A phenylalanine on one of the target's helices lies at the centre of this binding site, with a second helix and a connecting loop nearby. The target is a protein from Candidatus Colwellbacteria that contains a signal transduction histidine kinase dimerisation/phosphoacceptor domain.

Target sequence: MENPGEGQEDHLRVLKHNLKTPLTVVKGYLSFWKNDSNLRFPPKKQKEFVMKALENAEKLEELINTTFEEIMKDYEKKENKVI

Starting nanobody: QVQLVESGGGLVQAGGSLRLSCAASGNVSRIIYAGWYRQTPGSQRELVATIYFEDDTDAGNTNYVDSVKGRFTISGDNAKNTVYLQMSSLKPEDTAVYYCNLFILLRDSGAPFRYWGQGTQVTVSS

Predicted structure:
Amino acid sequence: MENPGEGQEDHLRVLKHNLKTPLTVVKGYLSFWKNDSNLRFPPKKQKEFVMKALENAEKLEELINTTFEEIMKDYEKKENKVI
Amino acid sequence: QVQLVESGGGLVQAGGSLRLSCAASGNVSRIIYAGWYRQTPGSQRELVATIYFEDDTDAGNTNYVDSVKGRFTISGDNAKNTVYLQMSSLKPEDTAVYYCNLFILLRDSGAPFRYWGQGTQVTVSS
């Protein structure tokens, strides 16, 4: 006997973790500028931190788009089976 | 989780020297950037020195406030996840609680976060 609610719950937990990972990196690098003395280090390192935040924002965007496409495919399959 | 342990404070005569240490342990991949701050009663915490580390080395770019230039040296040992403040030619006005502030790359997430030490007292007698 199958428990579909438990399978969906585990999938949602994995999805939440996967979305939060790049977001956590974005917030971490940007949080550097919350301290008023942070502007004293070299521009090269500041650019590096910004670029790492941007890379992870792009990863998050792609993950969101991929997840939405998967959801829409599943919705279309259920609609086709209900006839 | 990350723990910081500061040490090396105490009482010293004017003209003397102290070396402060700030060691990070736990979920630590490396220290990216560090600062030492100090605070006297009734004042805001003020920056003393900063260092950022180049990848793969203990070498780094340092910066100091004018009042400590030539007397204090900030450095690090990334193998030990530790940052130091060597203080020389100490003056009574250097008396304060000293705090380390570390920007640490976490091992488990690859994300950086900021951590503060608990503070260590430095007292310079005349």
């Amino acid at each position: 006997m199958e428990n579909p609610g438990e399978g969906q719950e585990d999938h949602l937990r994995v999805l939440k973790h996967n979305l939060k990972t790049p977001l956590t990196v974005v917030k971490g690098y940007l949080s550097f500028w919350k301290n008023d003395s942070n502007l004293r280090f070299p521009p090269k390192k500041q650019k590096e931190f910004v670029m790492k935040a941007l890379e992870n924002a792009e990863k998050l965007e792609e993950l969101i788009n991929t997840t939405f496409e998967e959801i829409m495919k599943d919705y279309e399959k259920k609609e086709n089976k209900v006839i | 989780q990350v723990q910081l342990v500061e040490s090396g404070g105490g009482l010293v005569q004017a003209g003397g020297s102290l070396r402060l240490s700030c060691a990070a342990s736990g979920n630590v991949s490396r220290i990216i950037y560090a600062g030492w701050y100090r605070q006297t009663p009734g004042s805001q915490r003020e920056l003393v020195a900063t260092i950022y580390f180049e990848d793969d080395t203990d070498a780094g770019n340092t910066n100091y406030v004018d009042s400590v230039k030539g007397r204090f040296t900030i450095s690090g040992d990334n193998a030990k996840n530790t940052v130091y403040l060597q203080m020389s030619s100490l003056k009574p006005e250097d008396t304060a609680v000293y705090y380390c502030n570390l920007f640490i790359l976490l091992r488990d997430s690859g994300a950086p976060f900021r951590y503060w030490g608990q503070g260590t007292q430095v007292t310079v007698s005349s």

Residues are numbered sequentially along each chain, not by an antibody scheme, and every substitution is in the binder. All structures and binding effects here are computed, not measured.

## Candidate 1: F103L

The binder's F103, in CDR3, rests against that central phenylalanine, target F32, and against target F49. In this binder, F103L is predicted to reduce binding sharply. No reliable pose emerges. Leucine is still hydrophobic, but probably cannot replace a broad ring between two aromatic partners.

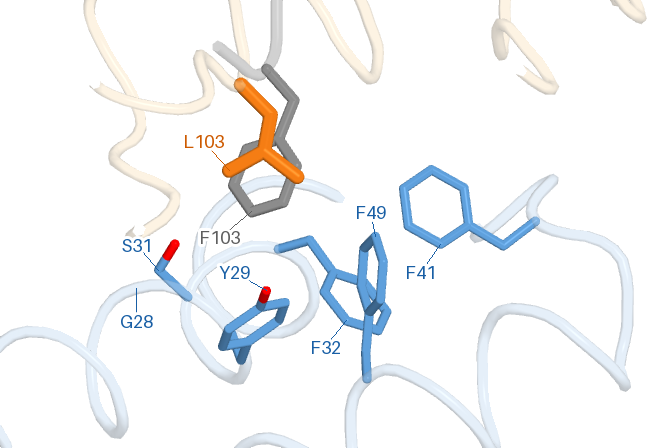
F103L near target F32 and F49, with the old side chain gray, the new one orange and target residues blue. Only one of the repeated predictions is pictured each time, with dashes for its possible hydrogen bonds; the discussion ignores those that don't recur across predictions.

## Candidate 2: P112F

P112, also in CDR3, lies against target G28 and Y29. In the P112F variant, the modelled hold on the target is much weaker, and the pose is uncertain. Glycine leaves the helix surface open to close approach, which may suit a compact proline better than a bulky phenylalanine.

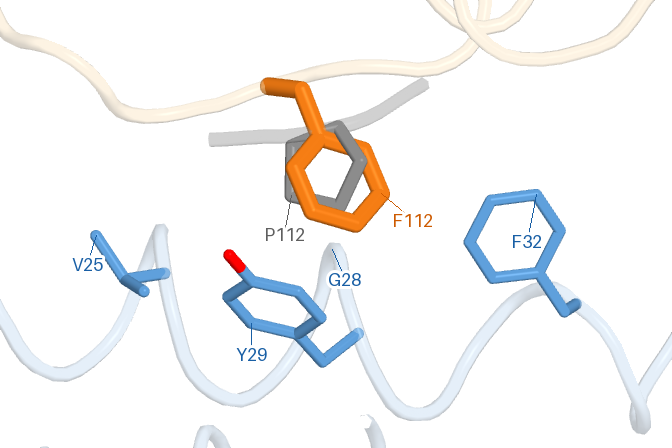
P112F beside target V25, G28 and Y29.

## Candidate 3: Y33H + Y52F

Y33 in CDR1 touches target F32, while Y52 in CDR2 meets target F41, P42 and K45. With Y33H + Y52F in place, predicted binding falls steeply. The binder has no settled position. Histidine may cover the target's ring poorly, but this pair alone cannot separate the two effects.

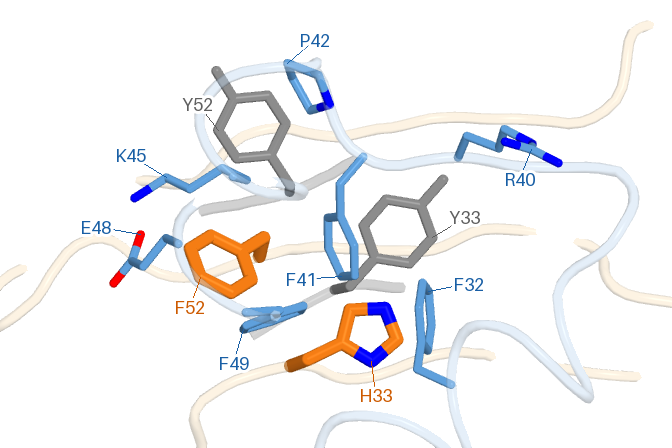
Y33H + Y52F with target F32, F41, P42 and K45.

## Candidate 4: F103Q

This substitution returns to the ring that contacts target F32 and F49. The likely effect of F103Q is that binding gets far weaker. No dependable pose is found. Both an aliphatic and a polar replacement fare badly, suggesting that the position needs an aromatic surface.

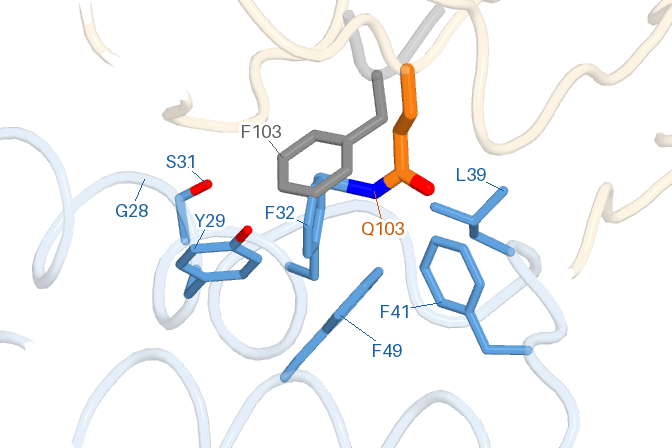
F103Q among target Y29, F32 and F49.

## Candidate 5: S29R + R114Q

The binder's S29 has no consistent contact, whereas R114 hydrogen-bonds to the backbone of target F32. Upon S29R + R114Q, the complex is predicted to form much less readily. Its geometry is unresolved, so the cause could lie with either substitution.

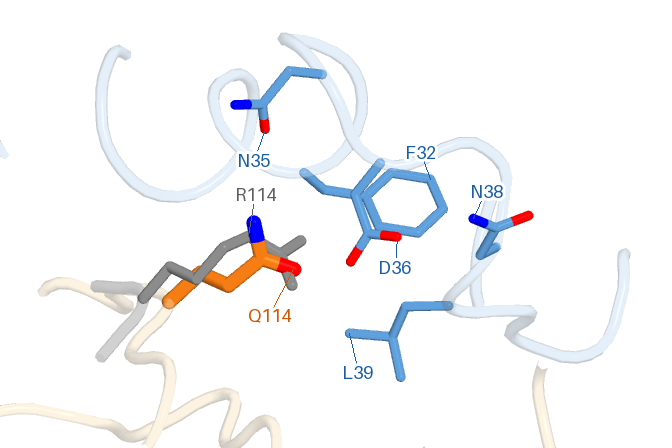
R114Q near target F32, N35 and D36.

## Candidate 6: Y33F + F53Y

Y33 lies on target F32, and F53 only grazes target K45. Given Y33F + F53Y, predicted binding drops. One hydroxyl is removed and another added, and without a trustworthy pose it is unclear which matters.

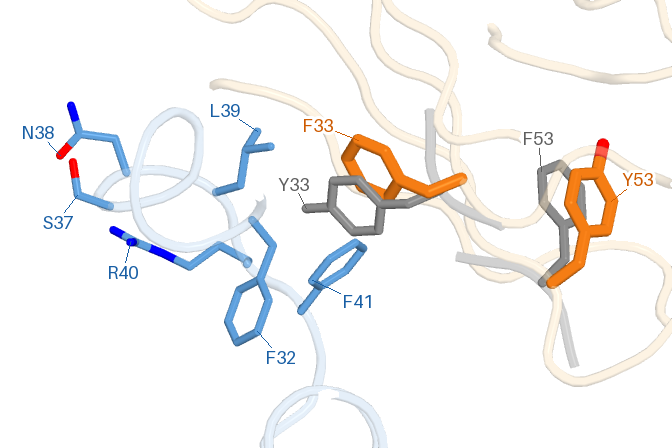
Y33F + F53Y with target F32, L39, R40 and F41.

## Candidate 7: Y52F

Here the tyrosine touching target F41, P42 and K45 is changed on its own. In this binder, Y52F greatly boosts predicted binding, and the variant becomes the current lead.

F52 keeps those partners and adds target F32 and F49. Shedding the hydroxyl probably lets the ring settle into this hydrophobic cluster without burying a polar group. The result also points to Y33H as the liability in candidate 3.

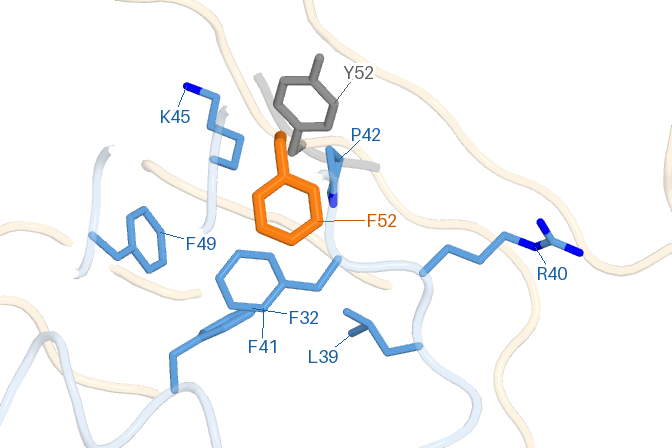
Y52F among target F32, F41, P42, K45 and F49.

## Candidate 8: S109G + F113N

In the current lead, S109 brushes target T21 and V25, and F113 leans on target T24. In the S109G + F113N variant, the computed hold is far weaker, with no clear docking position. Glycine could loosen CDR3, while asparagine gives up hydrophobic surface, and either might be responsible.

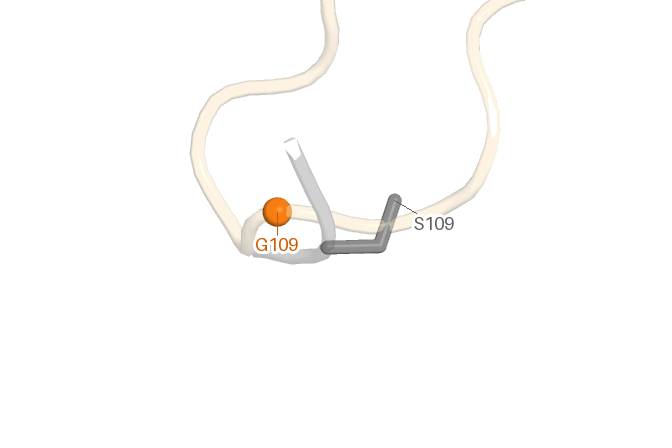
S109G, laid onto the earlier design's pose, with no target residue near enough to draw.

## Candidate 9: I32L + R114L

The binder's I32 contacts target Y29 and F49, and R114 now lies against target F32. With I32L + R114L in place, predicted binding rises, and both substitutions pass into the current lead.

L32 retains only target Y29, but L114 touches target F32 and N35, and the binder's framework Y37 gains contact with target D36. Leucine plausibly suits the aromatic surface better than a charged arginine, although neither substitution is tested alone.

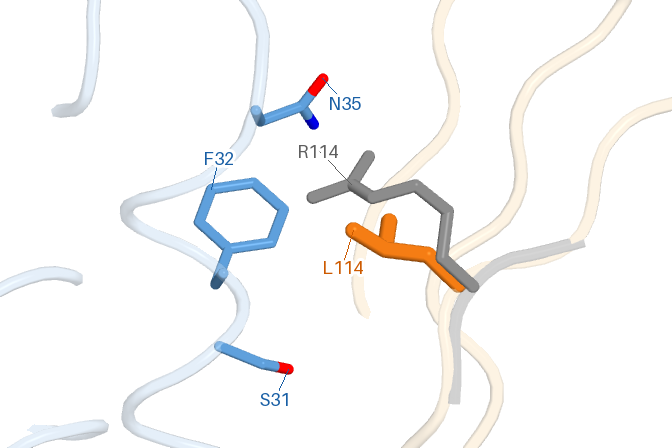
R114L beside target S31, F32 and N35.

## Candidate 10: N101V + P112D

N101 makes slight contact with target N35, and P112 covers target G28 and Y29. The likely effect of N101V + P112D is that binding gets much weaker. No convincing pose results. Pressing a charge against the helix could be costly, as could losing proline's rigidity, though the valine may also contribute.

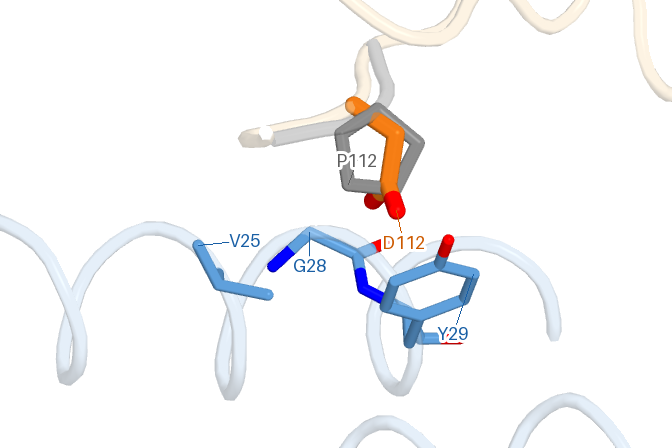
P112D, laid onto the earlier design's pose, by target V25, G28 and Y29.

## Candidate 11: S109N

S109 sits at the rim, only just reaching target T21 and V25. Upon S109N, the modelled complex forms far less readily and has no well-defined pose. Such faint contacts do not explain so large a loss, and serine may instead help shape the loop.

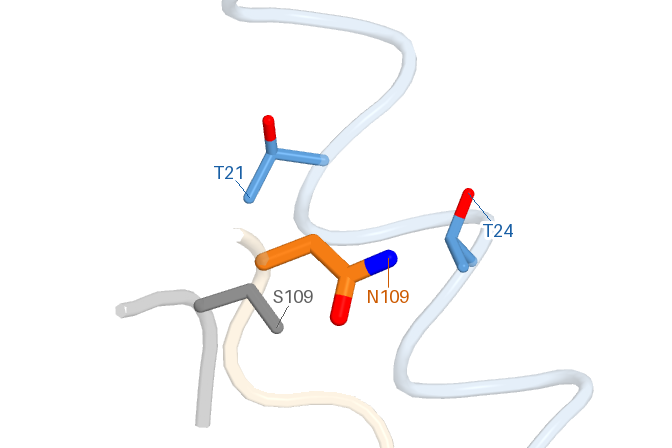
S109N near target T21 and T24.

## Candidate 12: Y33V + N101Y

Y33 now spans target F32 and L39, while N101 skims target N35. Given Y33V + N101Y, predicted binding drops markedly.

V33 touches target F49 instead, and Y101 takes up target L39. Three other interactions disappear: binder Y37 with target D36, binder F103 with target Y29, and the salt bridge from binder E54 to target K45. Shrinking one side chain while enlarging another seems to shift the whole interface.

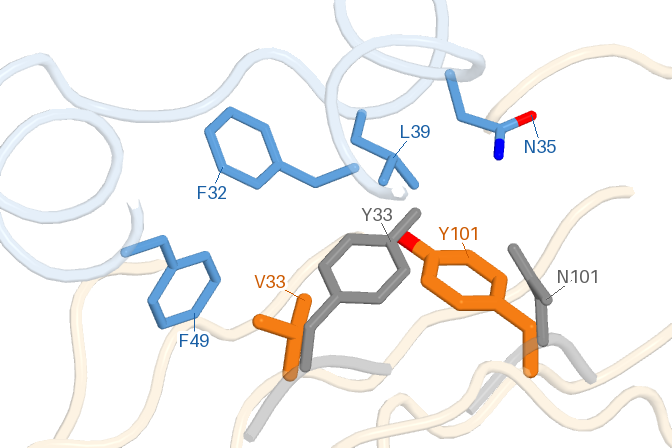
Y33V + N101Y with target F32, N35, L39 and F49.

## Candidate 13: D55E + L105Q

D55 has no persistent contact in the current lead, and L105 scarcely reaches target Y29. In this binder, D55E + L105Q boosts predicted binding, and the pair is carried forward.

Q105 hydrogen-bonds to target Y29, a natural pairing of an amide with a tyrosine. E55, however, approaches the like charge of target E48, and both the binder's E54 salt bridge and its F103 contact with target Y29 are lost. The new hydrogen bond may outweigh these costs, but its effect is not isolated.

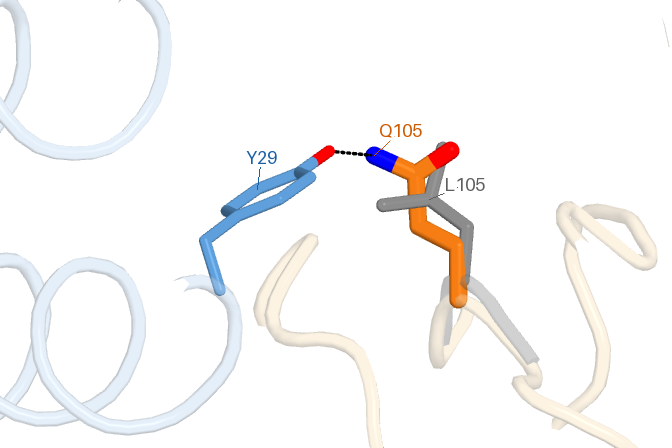
L105Q beside target Y29.

## Candidate 14: P112H

P112 still sits over target G28 and Y29. In the P112H variant, the predicted hold is much weaker, and the binder cannot be placed reliably. Aromatic, acidic and polar replacements all accompany large losses, consistent with a need for proline's compact shape or backbone constraint.

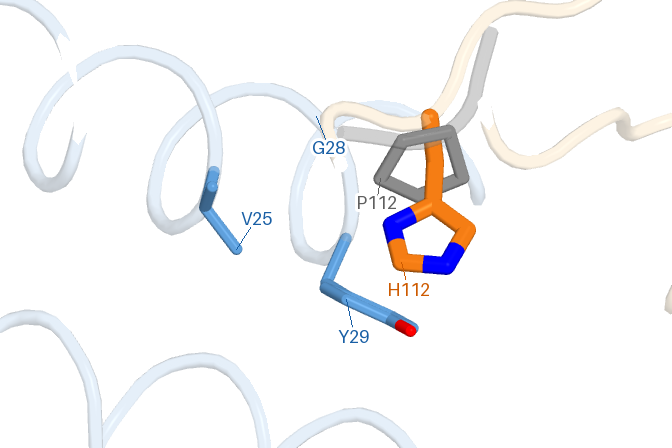
P112H, laid onto the earlier design's pose, by target V25, G28 and Y29.

## Candidate 15: F52L + N101Y

F52 now touches target F32, L39, F41, P42, K45 and F49, and N101 hydrogen-bonds to target N35. With F52L + N101Y in place, computed binding falls sharply, leaving no credible pose. Leucine may underfill the cluster, but N101Y also appears in candidate 12 and could be the burden in both.

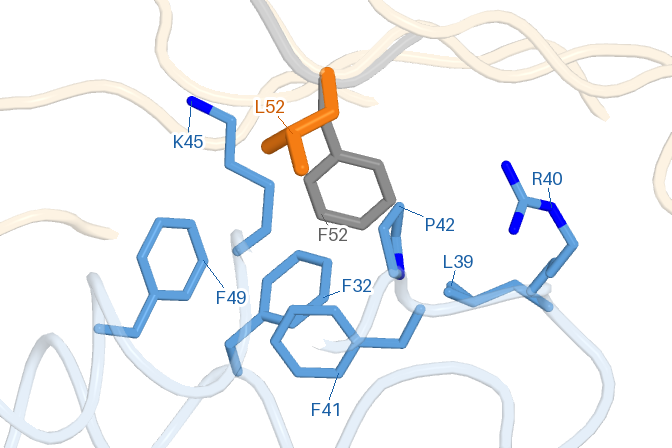
F52L, laid onto the earlier design's pose, among target F32, F41, P42 and F49.

## Candidate 16: L32H + L114P

The binder's L32 rests on target Y29, and L114 on target F32 and N35. The likely effect of L32H + L114P is that binding gets far weaker.

H32 moves to target F49, and P114 merely grazes target S31. Binder A111 and F113 gain target Y29 and G28 respectively, but binder F52 loses target L39 and F49, and binder Y37 loses target D36. Binder R30 also nears the like charge of target K45. The nanobody appears to trade central contacts for peripheral ones.

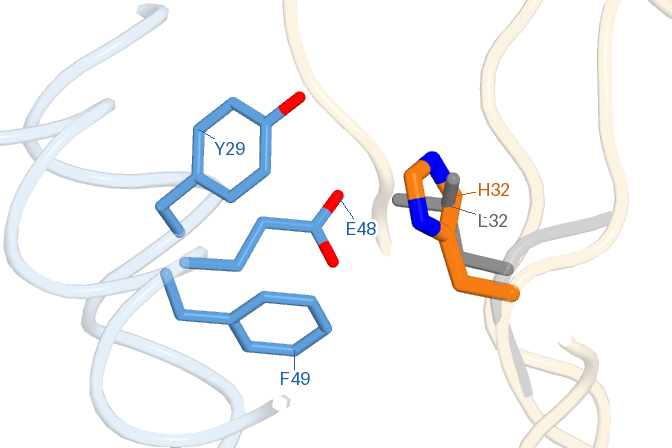
L32H near target Y29, E48 and F49.

## What the target asks of a binder

The best design is candidate 13, which carries I32L + Y52F + D55E + L105Q + R114L. It is predicted to bind far better than the starting nanobody, and its modelled interface is confident.

Final sequence: QVQLVESGGGLVQAGGSLRLSCAASGNVSRILYAGWYRQTPGSQRELVATIFFEEDTDAGNTNYVDSVKGRFTISGDNAKNTVYLQMSSLKPEDTAVYYCNLFIQLRDSGAPFLYWGQGTQVTVSS

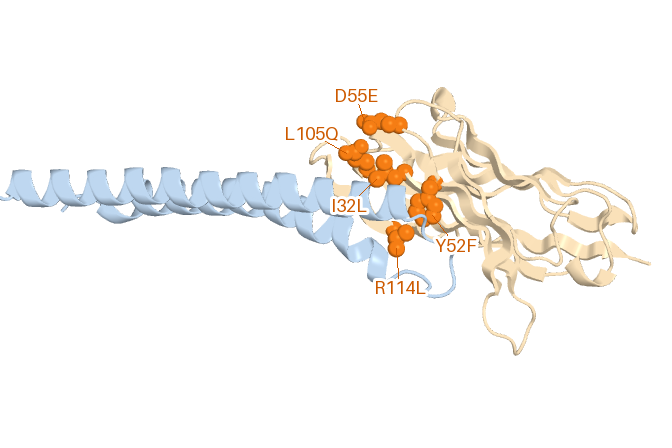
The final complex, with the target pale blue, the binder pale orange and the substituted side chains as orange spheres.

The predictions favor hydrophobic coverage of target F32 and F49, with phenylalanine at binder positions 52 and 103. Removing the hydroxyl at 52 is the clearest single gain. Binder Y33 and L114 complete the cover of target F32, although both are varied only in pairs. Along the helix bearing target G28, the predictions favor keeping binder P112 and S109.

Polar partners suit the edges, where binder Q105, N101 and Y37 form modelled hydrogen bonds to target Y29, N35 and D36 respectively. The changes to avoid are replacing the central rings with smaller or polar side chains, putting bulk or charge at binder position 112, and assuming that a lightly touching residue such as S109 is free to vary.